Interviewer: A glutamate on a helix sits in the middle of this site, on a RidA family protein from Rhodoligotrophos. The binder is a nanobody, numbered sequentially along its chain.

Target: MTVQRVNPPTMMKPFGSYCQATRRGNIVATAGVAAIDKDGKIVGGNDIEAQTRATLDNLRYALESVGASLADVLKVTVFITDFANYKGFNKAFDEYFANNPPARATVRADLVLKELLIEIDAIAVVA

Starting nanobody: EVQLVESGGGVVQPGGSLRLSCVASRITVKLYSTAWYRQTPGNQRDWLATIFKGGEIFYADSVKGRFTVSRDNAKNTVYLQMNSLRPEDTALYYCRDLRYDYWGQGTLVTVSS

The predicted pose of the binder on its target:
């Protein structure tokens, strides 16, 4: 089986040598996605709930581009710039995952663009 | 309740063509992404293609150039046109709604002489 490498037009073109989504067999991985639209503009302002929703919409786009859905997600890694935003992040996250909660790690990290509050990646398996 | 119903499967000779249909009820295919998959016995489902709500289409490398997806919004139907069929295309073919995560029951395609 070869690796499928996809950059959906609903998402920003990668800055470097990565793809928004990859798939090999039933295993899917996404890039770290954030609140950035297809034109590279940061969206959602200084609002963790708005940025989390935009980030998870991008995660959905990446998954769907290779035939997966949020329900296929086994694991997410969450990079958050400030733990004061943890509660607001969780509120928005539950809108997407309450019925199919993945395994999750949440860590504080600085992100490449200063305006970003959160970045999420996922591993999914399609049965 | 949401339903996806595939049809159009059958027996075809190598090199032949088939058109599969995926008819949706209680969801609107124009508003959500739909994927086509296939499965052979004892194997995992293979992703074939995705059509986004905006109409953009992505194909797996294994079927690019031979399979075409289209959508008829008036009939709430997504199609898979399969050309230049090979024995290895023999499988149960599924459509899947990627927003609400519903699968159809599948339609069997058999490619043999």
């Amino acid at each position: 089986m070869t690796v499928q490498r996809v950059n959906p037009p609903t998402m920003m073109k990668p800055f470097g040598s990565y793809c928004q989504a990859t798939r090999r067999g039933n295993i899917v991985a996404t890039a770290g996605v954030a609140a950035i639209d297809k034109d590279g503009k940061i969206v959602g302002g200084n609002d963790i709930e708005a940025q989390t929703r935009a980030t998870l919409d991008n995660l959905r786009y990446a998954l769907e581009s290779v035939g997966a859905s949020l329900a296929d997600v086994l694991k997410v890694t969450v990079f958050i710039t400030d733990f004061a935003n943890y509660k607001g992040f969780n509120k928005a996250f539950d809108e997407y995952f309450a019925n199919n909660p993945p395994a999750r790690a949440t860590v504080r990290a600085d992100l490449v663009l200063k305006e970003l509050l959160i970045e999420i990646d996922a591993i999914a398996v399609v049965a | 309740e949401v339903q996806l119903v595939e049809s159009g499967g059958g027996v075809v000779q190598p090199g032949g063509s088939l058109r599969l249909s995926c008819v949706a009820s209680r969801i609107t295919v124009k508003l959500y992404s739909t994927a086509w998959y296939r499965q052979t016995p004892g194997n995992q489902r293979d992703w074939l293609a995705t059509i986004f709500k905006g109409g953009e289409i992505f194909y797996a490398d294994s079927v690019k150039g031979r399979f075409t997806v289209s959508r008829d919004n008036a009939k709430n139907t997504v199609y898979l046109q399969m050309n230049s069929l090979r024995p290895e295309d023999t499988a149960l073919y599924y459509c899947r709604d990627l927003r609400y995560d519903y699968w159809g029951q599948g339609t069997l395609v058999t490619v043999s002489s």

What surrounds that glutamate?

Designer: The structures and binding changes here are all computed, not measured. The target's Glu64 meets the binder's Ser33, Thr50, Phe52 and Leu98. To one side lie the target's Pro8 and Pro9, and to the other its Gly67 and Asp72.

Interviewer: Take S33A, R96K and L98P together. The binder's Ser33 hydrogen-bonds to Glu64, Arg96 bonds to Gly67's backbone and pairs with Asp72, and Leu98 rests against Glu64 and Gly67.

Designer: The combination is predicted to be very harmful. No reliable pose emerges, and the blame cannot be divided.

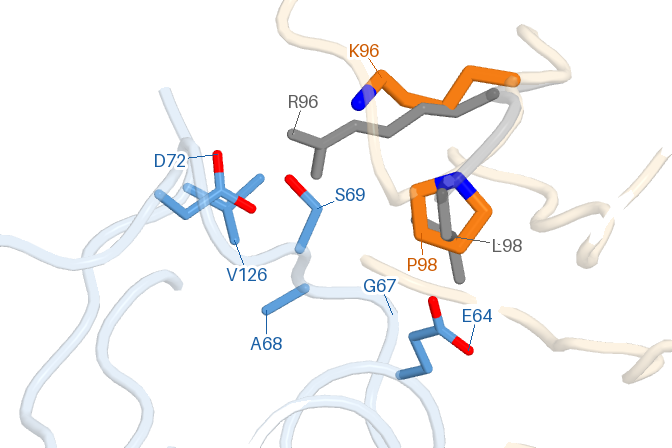
L98P and R96K overlaid on the earlier pose near Glu64, Gly67 and Asp72, with old side chains gray, new ones orange and target residues blue. Here and below, any dashes link polar atoms that lie close in one sampled model; the discussion ignores those that don't recur across predictions.

Interviewer: What about T50E? This CDR2 threonine touches Glu64 and hydrogen-bonds to the backbone there and at Gly67.

Designer: It is predicted to be severely harmful, leaving the placement uncertain. A longer, negative side chain probably crowds and repels Glu64.

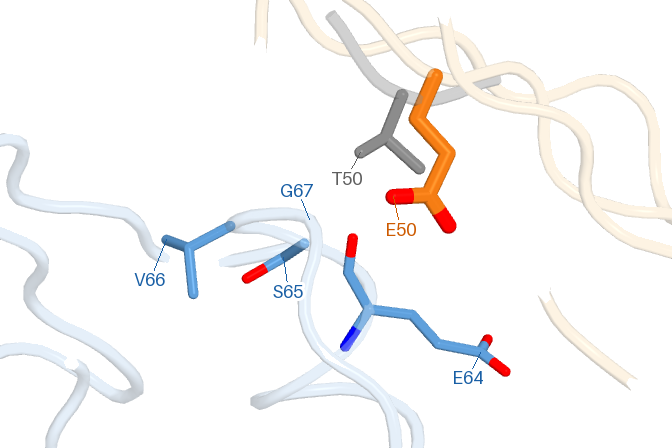
T50E beside the target's Glu64 and Gly67.

Interviewer: And L98I, at the CDR3 leucine against Glu64 and Gly67?

Designer: Even this is predicted to be very harmful, with no dependable pose. Isoleucine branches closer to the backbone, so shape may matter more than greasiness.

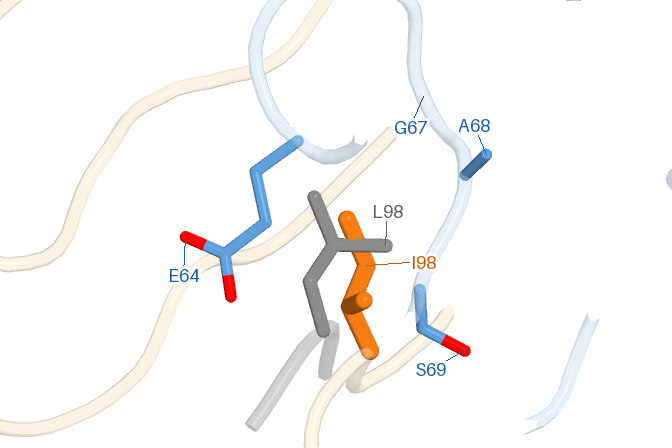
L98I near the target's Glu64 and Gly67.

Interviewer: Y32D changes a CDR1 tyrosine with no steady target contact.

Designer: That is predicted to be helpful, making this the best design so far. Asp32 has no steady contact either. Elsewhere, the backbones of the binder's Tyr59 and Leu98 gain hydrogen bonds to Gln4 and Ser69, while Tyr37 loses Arg23 and Arg96 loses its Gly67 bond. The effect looks indirect.

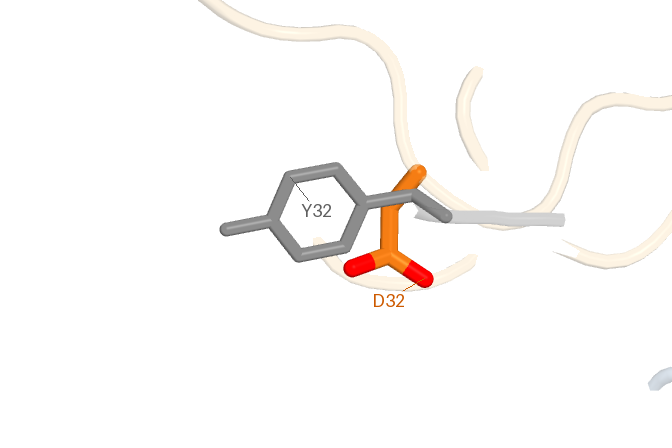
Y32D, with no target residue close enough to draw.

Interviewer: With Asp32 kept, what of K53R and R99Y? Lys53 has no lasting contact, and Arg99 lies against the target's Arg60, positive beside positive.

Designer: The pair is predicted to be strongly harmful. Arg53 makes no steady contact, and Tyr99 still touches Arg60, so the contacts don't explain it.

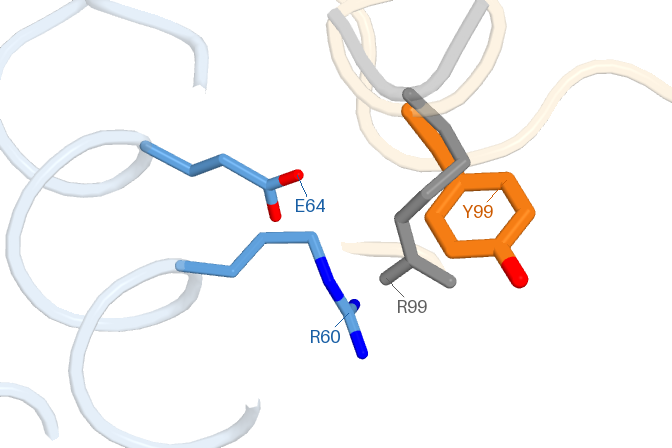
R99Y near the target's Arg60 and Glu64.

Interviewer: Consider F58N, L98F and R99K. Phe58 covers Val6, Pro8, Pro9 and Ser65, Leu98 touches Glu64 and bonds to Ser69, and Arg99 meets Arg60.

Designer: Together they are predicted to be very harmful. The pose shifts, Asn58 keeps only Ser65, Phe98 spreads over Glu64 and Gly67 through Ser69, and Lys99 loses Arg60. Uncovering the nonpolar proline patch may contribute, but no change is isolated.

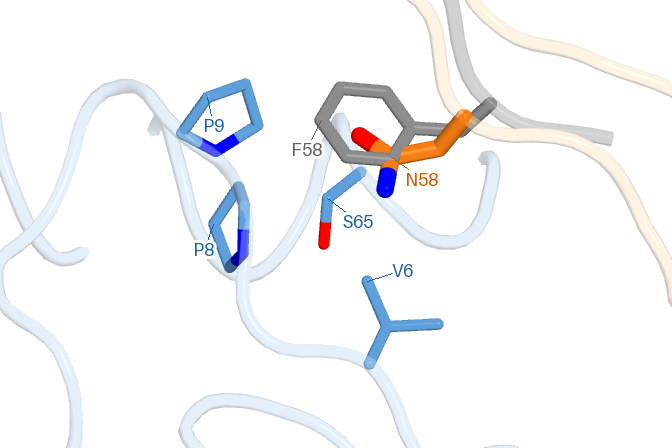
F58N beside the target's Val6, Pro8, Pro9 and Ser65.

Interviewer: And R99Y alone, replacing the arginine against Arg60?

Designer: In this design it is predicted to be harmful, though less so than with K53R. Tyrosine keeps the contact and removes the like charge, so the contacts leave the loss unexplained.

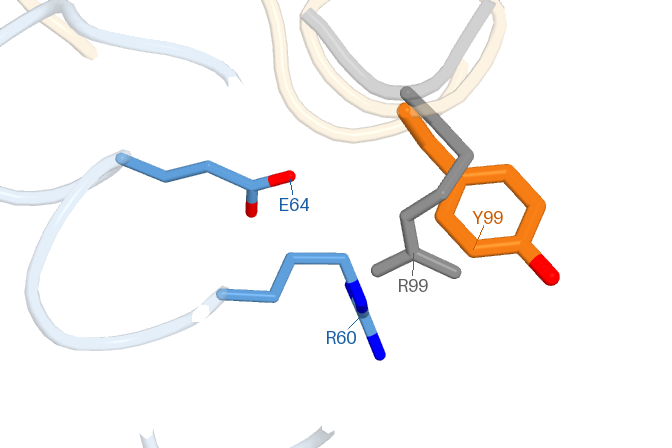
R99Y with the target's Arg60 and Glu64.

Interviewer: How do E56D, I57K and Y100R fare? Glu56 touches Pro9, while Ile57 and Tyr100 have no steady partner.

Designer: This variant is predicted to be helpful and becomes the best design so far. Asp56 still touches Pro9, and Lys57 and Arg100 make no lasting contact. Added positive charge might suit the acidic Glu64 and Asp72 from a distance, but no single change earns the credit.

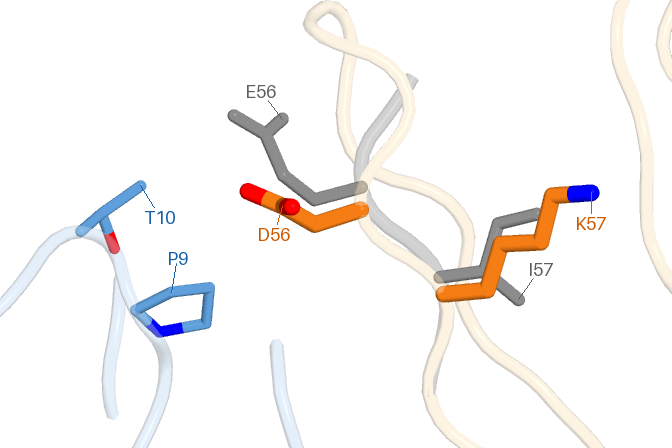
E56D and I57K near the target's Pro9 and Thr10.

Interviewer: On that design, take K53R and D101N. Lys53 lacks a steady contact, and Asp101 touches Ala71.

Designer: They are predicted to be harmless, without a gain, so neither is kept. Arg53 finds no partner and Asn101 stays on Ala71. The binder's Tyr37 regains Arg23 and Ser33 sits closer against Glu64, while Tyr59 loses Gln4, perhaps an even trade.

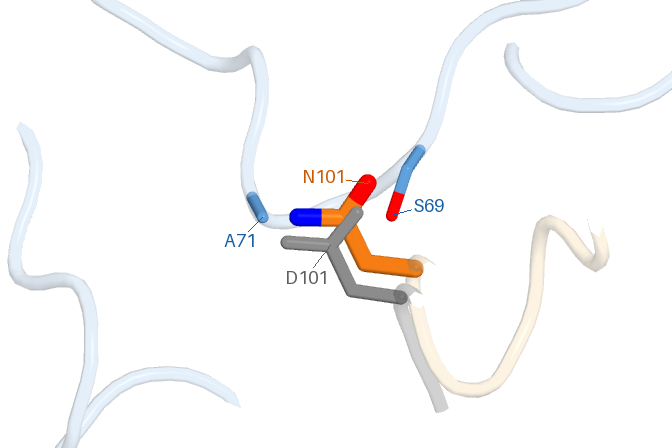
D101N near the target's Ser69 and Ala71.

Interviewer: What about F52Y, L98Y and R99K? Phe52 nestles among Pro8, Thr10, Tyr61, Glu64 and Ser65. Leu98 meets Glu64 and Ser69, and Arg99 meets Arg60.

Designer: The set is predicted to be very harmful. Yet Tyr52 keeps its neighbours and bonds to Tyr61's backbone, and Tyr98 bonds to Glu64's backbone, while Lys99 loses Arg60. The new hydrogen bonds may not repay the cost of fitting larger, more polar groups.

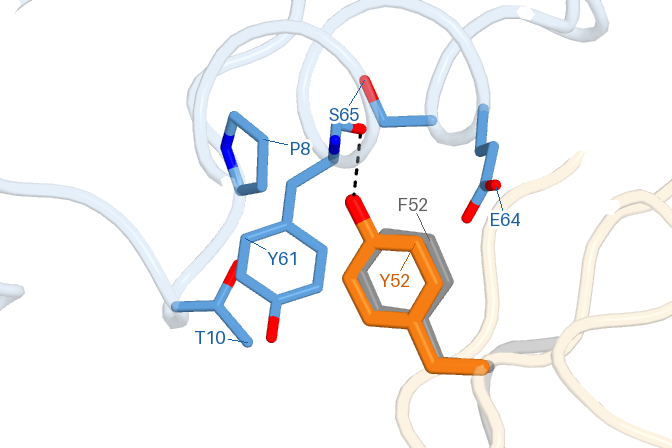
F52Y among the target's Pro8, Thr10, Tyr61, Glu64 and Ser65.

Interviewer: Then S33R, L98K and R99W? Ser33 and Leu98 both contact Glu64, and Arg99 contacts Arg60.

Designer: These are predicted to be severely harmful, and no convincing complex forms. Positive charges might seem to suit Glu64, but long side chains may not fit around it.

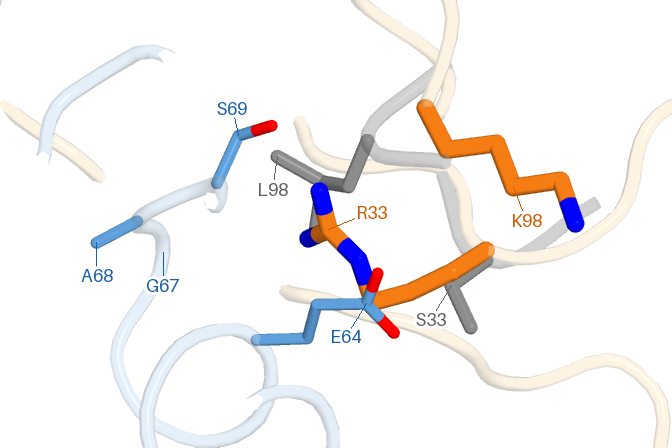
L98K and S33R overlaid on the earlier pose near the target's Glu64 and Ser69.

Interviewer: Take L98P by itself. Leucine touches Glu64, and its backbone bonds to Ser69.

Designer: It is predicted to be very harmful. Proline still touches Glu64, but the Ser69 bond goes, and the binder's Phe52 leaves Pro8. Proline lacks a backbone NH and restricts the loop, which could explain that.

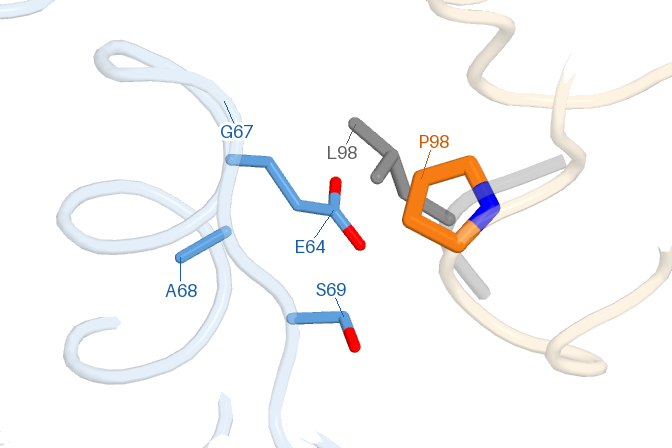
L98P near the target's Glu64 and Ser69.

Interviewer: And S33Y, R99Y and D101M, whose old residues contact Glu64, Arg60 and Ala71 respectively?

Designer: No trustworthy pose results, and the variant is predicted to be strongly harmful. A ring in place of the small Ser33 could crowd the helix, though the other changes may contribute.

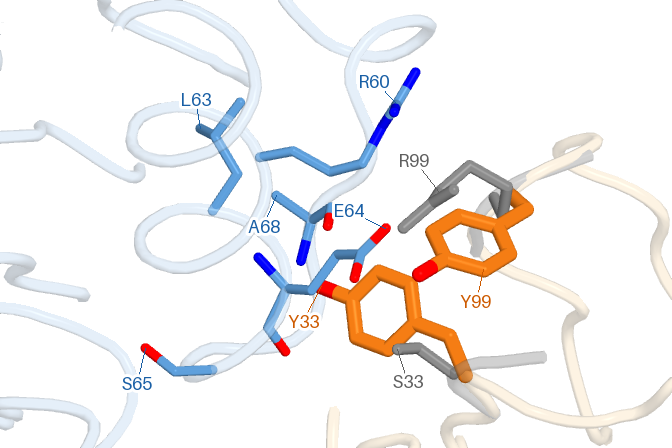
R99Y and S33Y overlaid on the earlier pose near the target's Arg60 and Glu64.

Interviewer: What of Y59R with L98D? Their old backbones bond to Gln4 and Ser69, and Leu98 also touches Glu64.

Designer: This pair is predicted to be very harmful, with the binder's position unresolved. Aspartate beside Glu64 is a plausible cause, but Arg59 cannot be cleared.

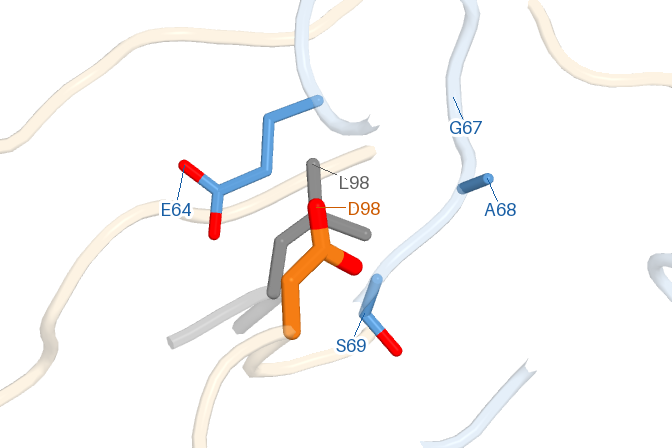
L98D near the target's Glu64 and Ser69.

Interviewer: And D101N alone, at the aspartate touching Ala71?

Designer: It is predicted to be harmless, but no better, and is not kept. The similarly sized asparagine holds the same contact, which apparently needs no charge.

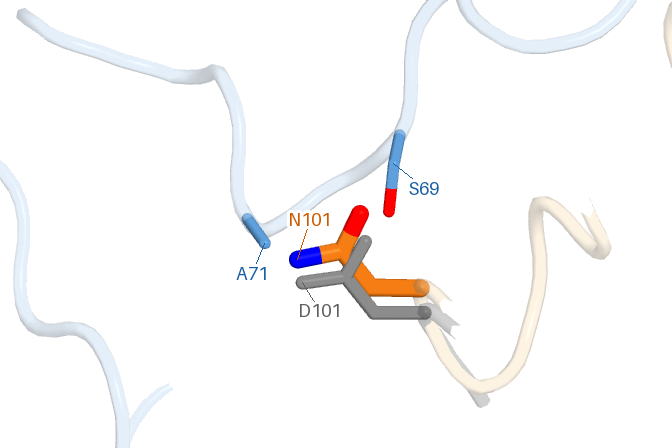
D101N beside the target's Ala71 and Ser69.

Interviewer: Consider F52D and D56L. Phe52 sits between the Pro8 loop and the Glu64 helix, and Asp56 touches Pro9.

Designer: They are predicted to be severely harmful, giving no reliable pose. Replacing the ring with an acid probably sacrifices packing and repels Glu64, though Leu56's share is unknown.

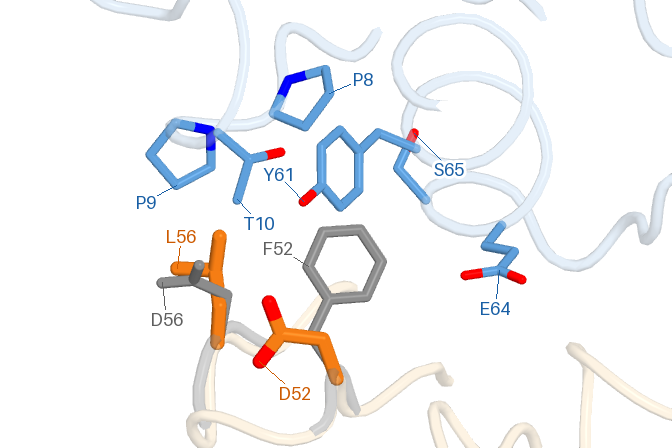
F52D and D56L overlaid on the earlier pose near the target's Pro8, Pro9, Tyr61 and Glu64.

Interviewer: What does L98F do alone, where leucine meets Glu64 and Ser69?

Designer: It is predicted to be very harmful, and the docking becomes uncertain. As with isoleucine, nonpolar character seems insufficient without leucine's shape.

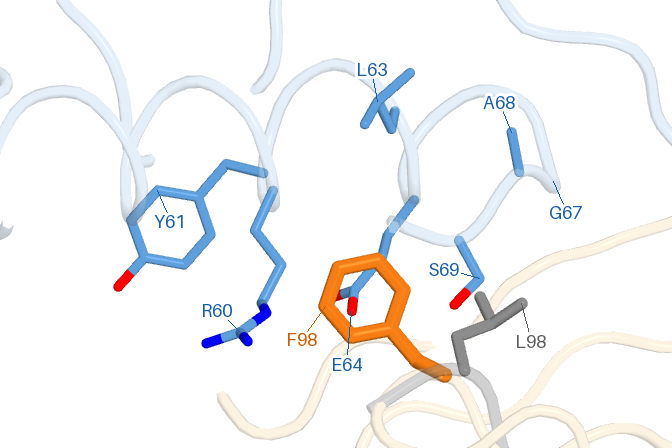
L98F overlaid on the earlier pose near the target's Glu64, Gly67 and Ser69.

Interviewer: And S33G, at the serine that hydrogen-bonds to Glu64?

Designer: This is predicted to be strongly harmful. Gly33 has no steady contact, the binder's Phe52 loses Pro8 and Thr10, and Leu98 loses its Ser69 bond. The serine hydroxyl seems to help seat the neighbouring loops.

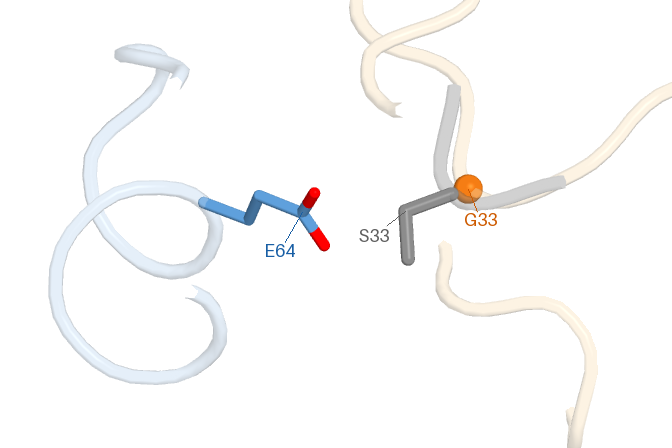
S33G beside the target's Glu64.

Interviewer: What about R99Y with D101N? Arg99 lies against Arg60, and Asp101 against Ala71.

Designer: Together they are predicted to be helpful, and both are kept. Tyr99 and Asn101 retain those contacts, while the binder's Asp32 gains a salt bridge to Arg60, despite nearing Glu64. Removing Arg99 may free Asp32 to pair with the target. But R99Y alone is harmful in an earlier design and D101N alone changes little, so the benefit seems to depend on context, perhaps the charges nearby.

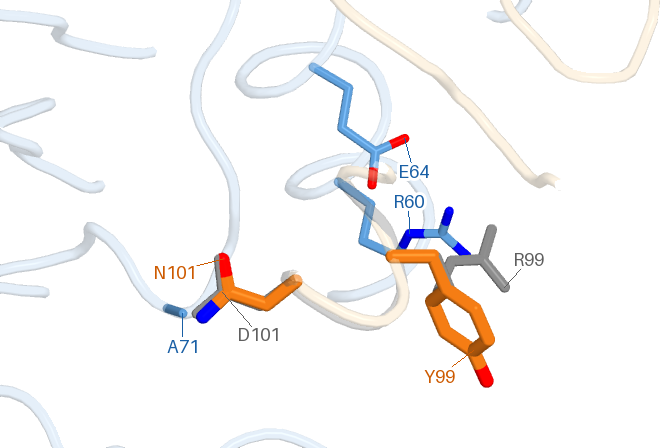
R99Y and D101N near the target's Arg60, Glu64 and Ala71.

Interviewer: Which design comes out best overall?

Designer: That one, carrying Y32D, E56D, I57K, R99Y, Y100R and D101N. It is predicted to bind far better than the start, with a confidently modelled interface.

Final nanobody: EVQLVESGGGVVQPGGSLRLSCVASRITVKLDSTAWYRQTPGNQRDWLATIFKGGDKFYADSVKGRFTVSRDNAKNTVYLQMNSLRPEDTALYYCRDLYRNYWGQGTLVTVSS

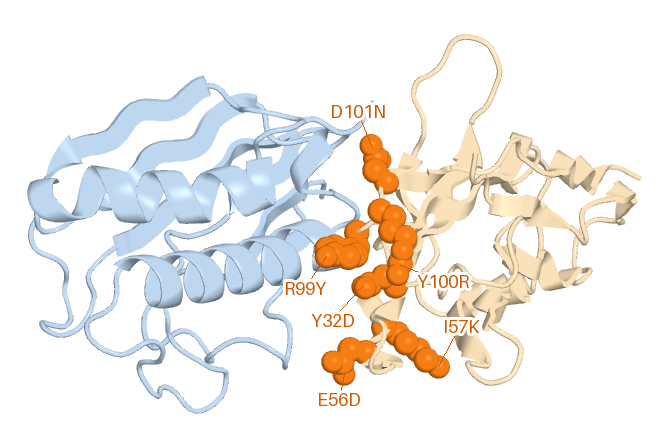
The final complex, with the target pale blue, the binder pale orange and side chains that differ from the start as orange spheres.

Interviewer: So what does this target want from a binder?

Designer: The predictions favor a close fit around Glu64: small hydroxyl side chains at binder positions 33 and 50, and leucine specifically at 98. They favor keeping Phe52 and Phe58 over the proline loop and helix, although those are only changed in combinations. Framework residues Trp47 and Tyr37 hold the Gly67 region throughout the comparison of start and finish, and Arg96 pairs with Asp72.

The predicted gains come at the edges, with an acid at 32 opposite Arg60, and tyrosine at 99 when accompanied by Arg100 and Asn101. Avoid crowding Glu64, placing acids in the positions that press on it, removing Ser33's hydroxyl, or reshaping position 98.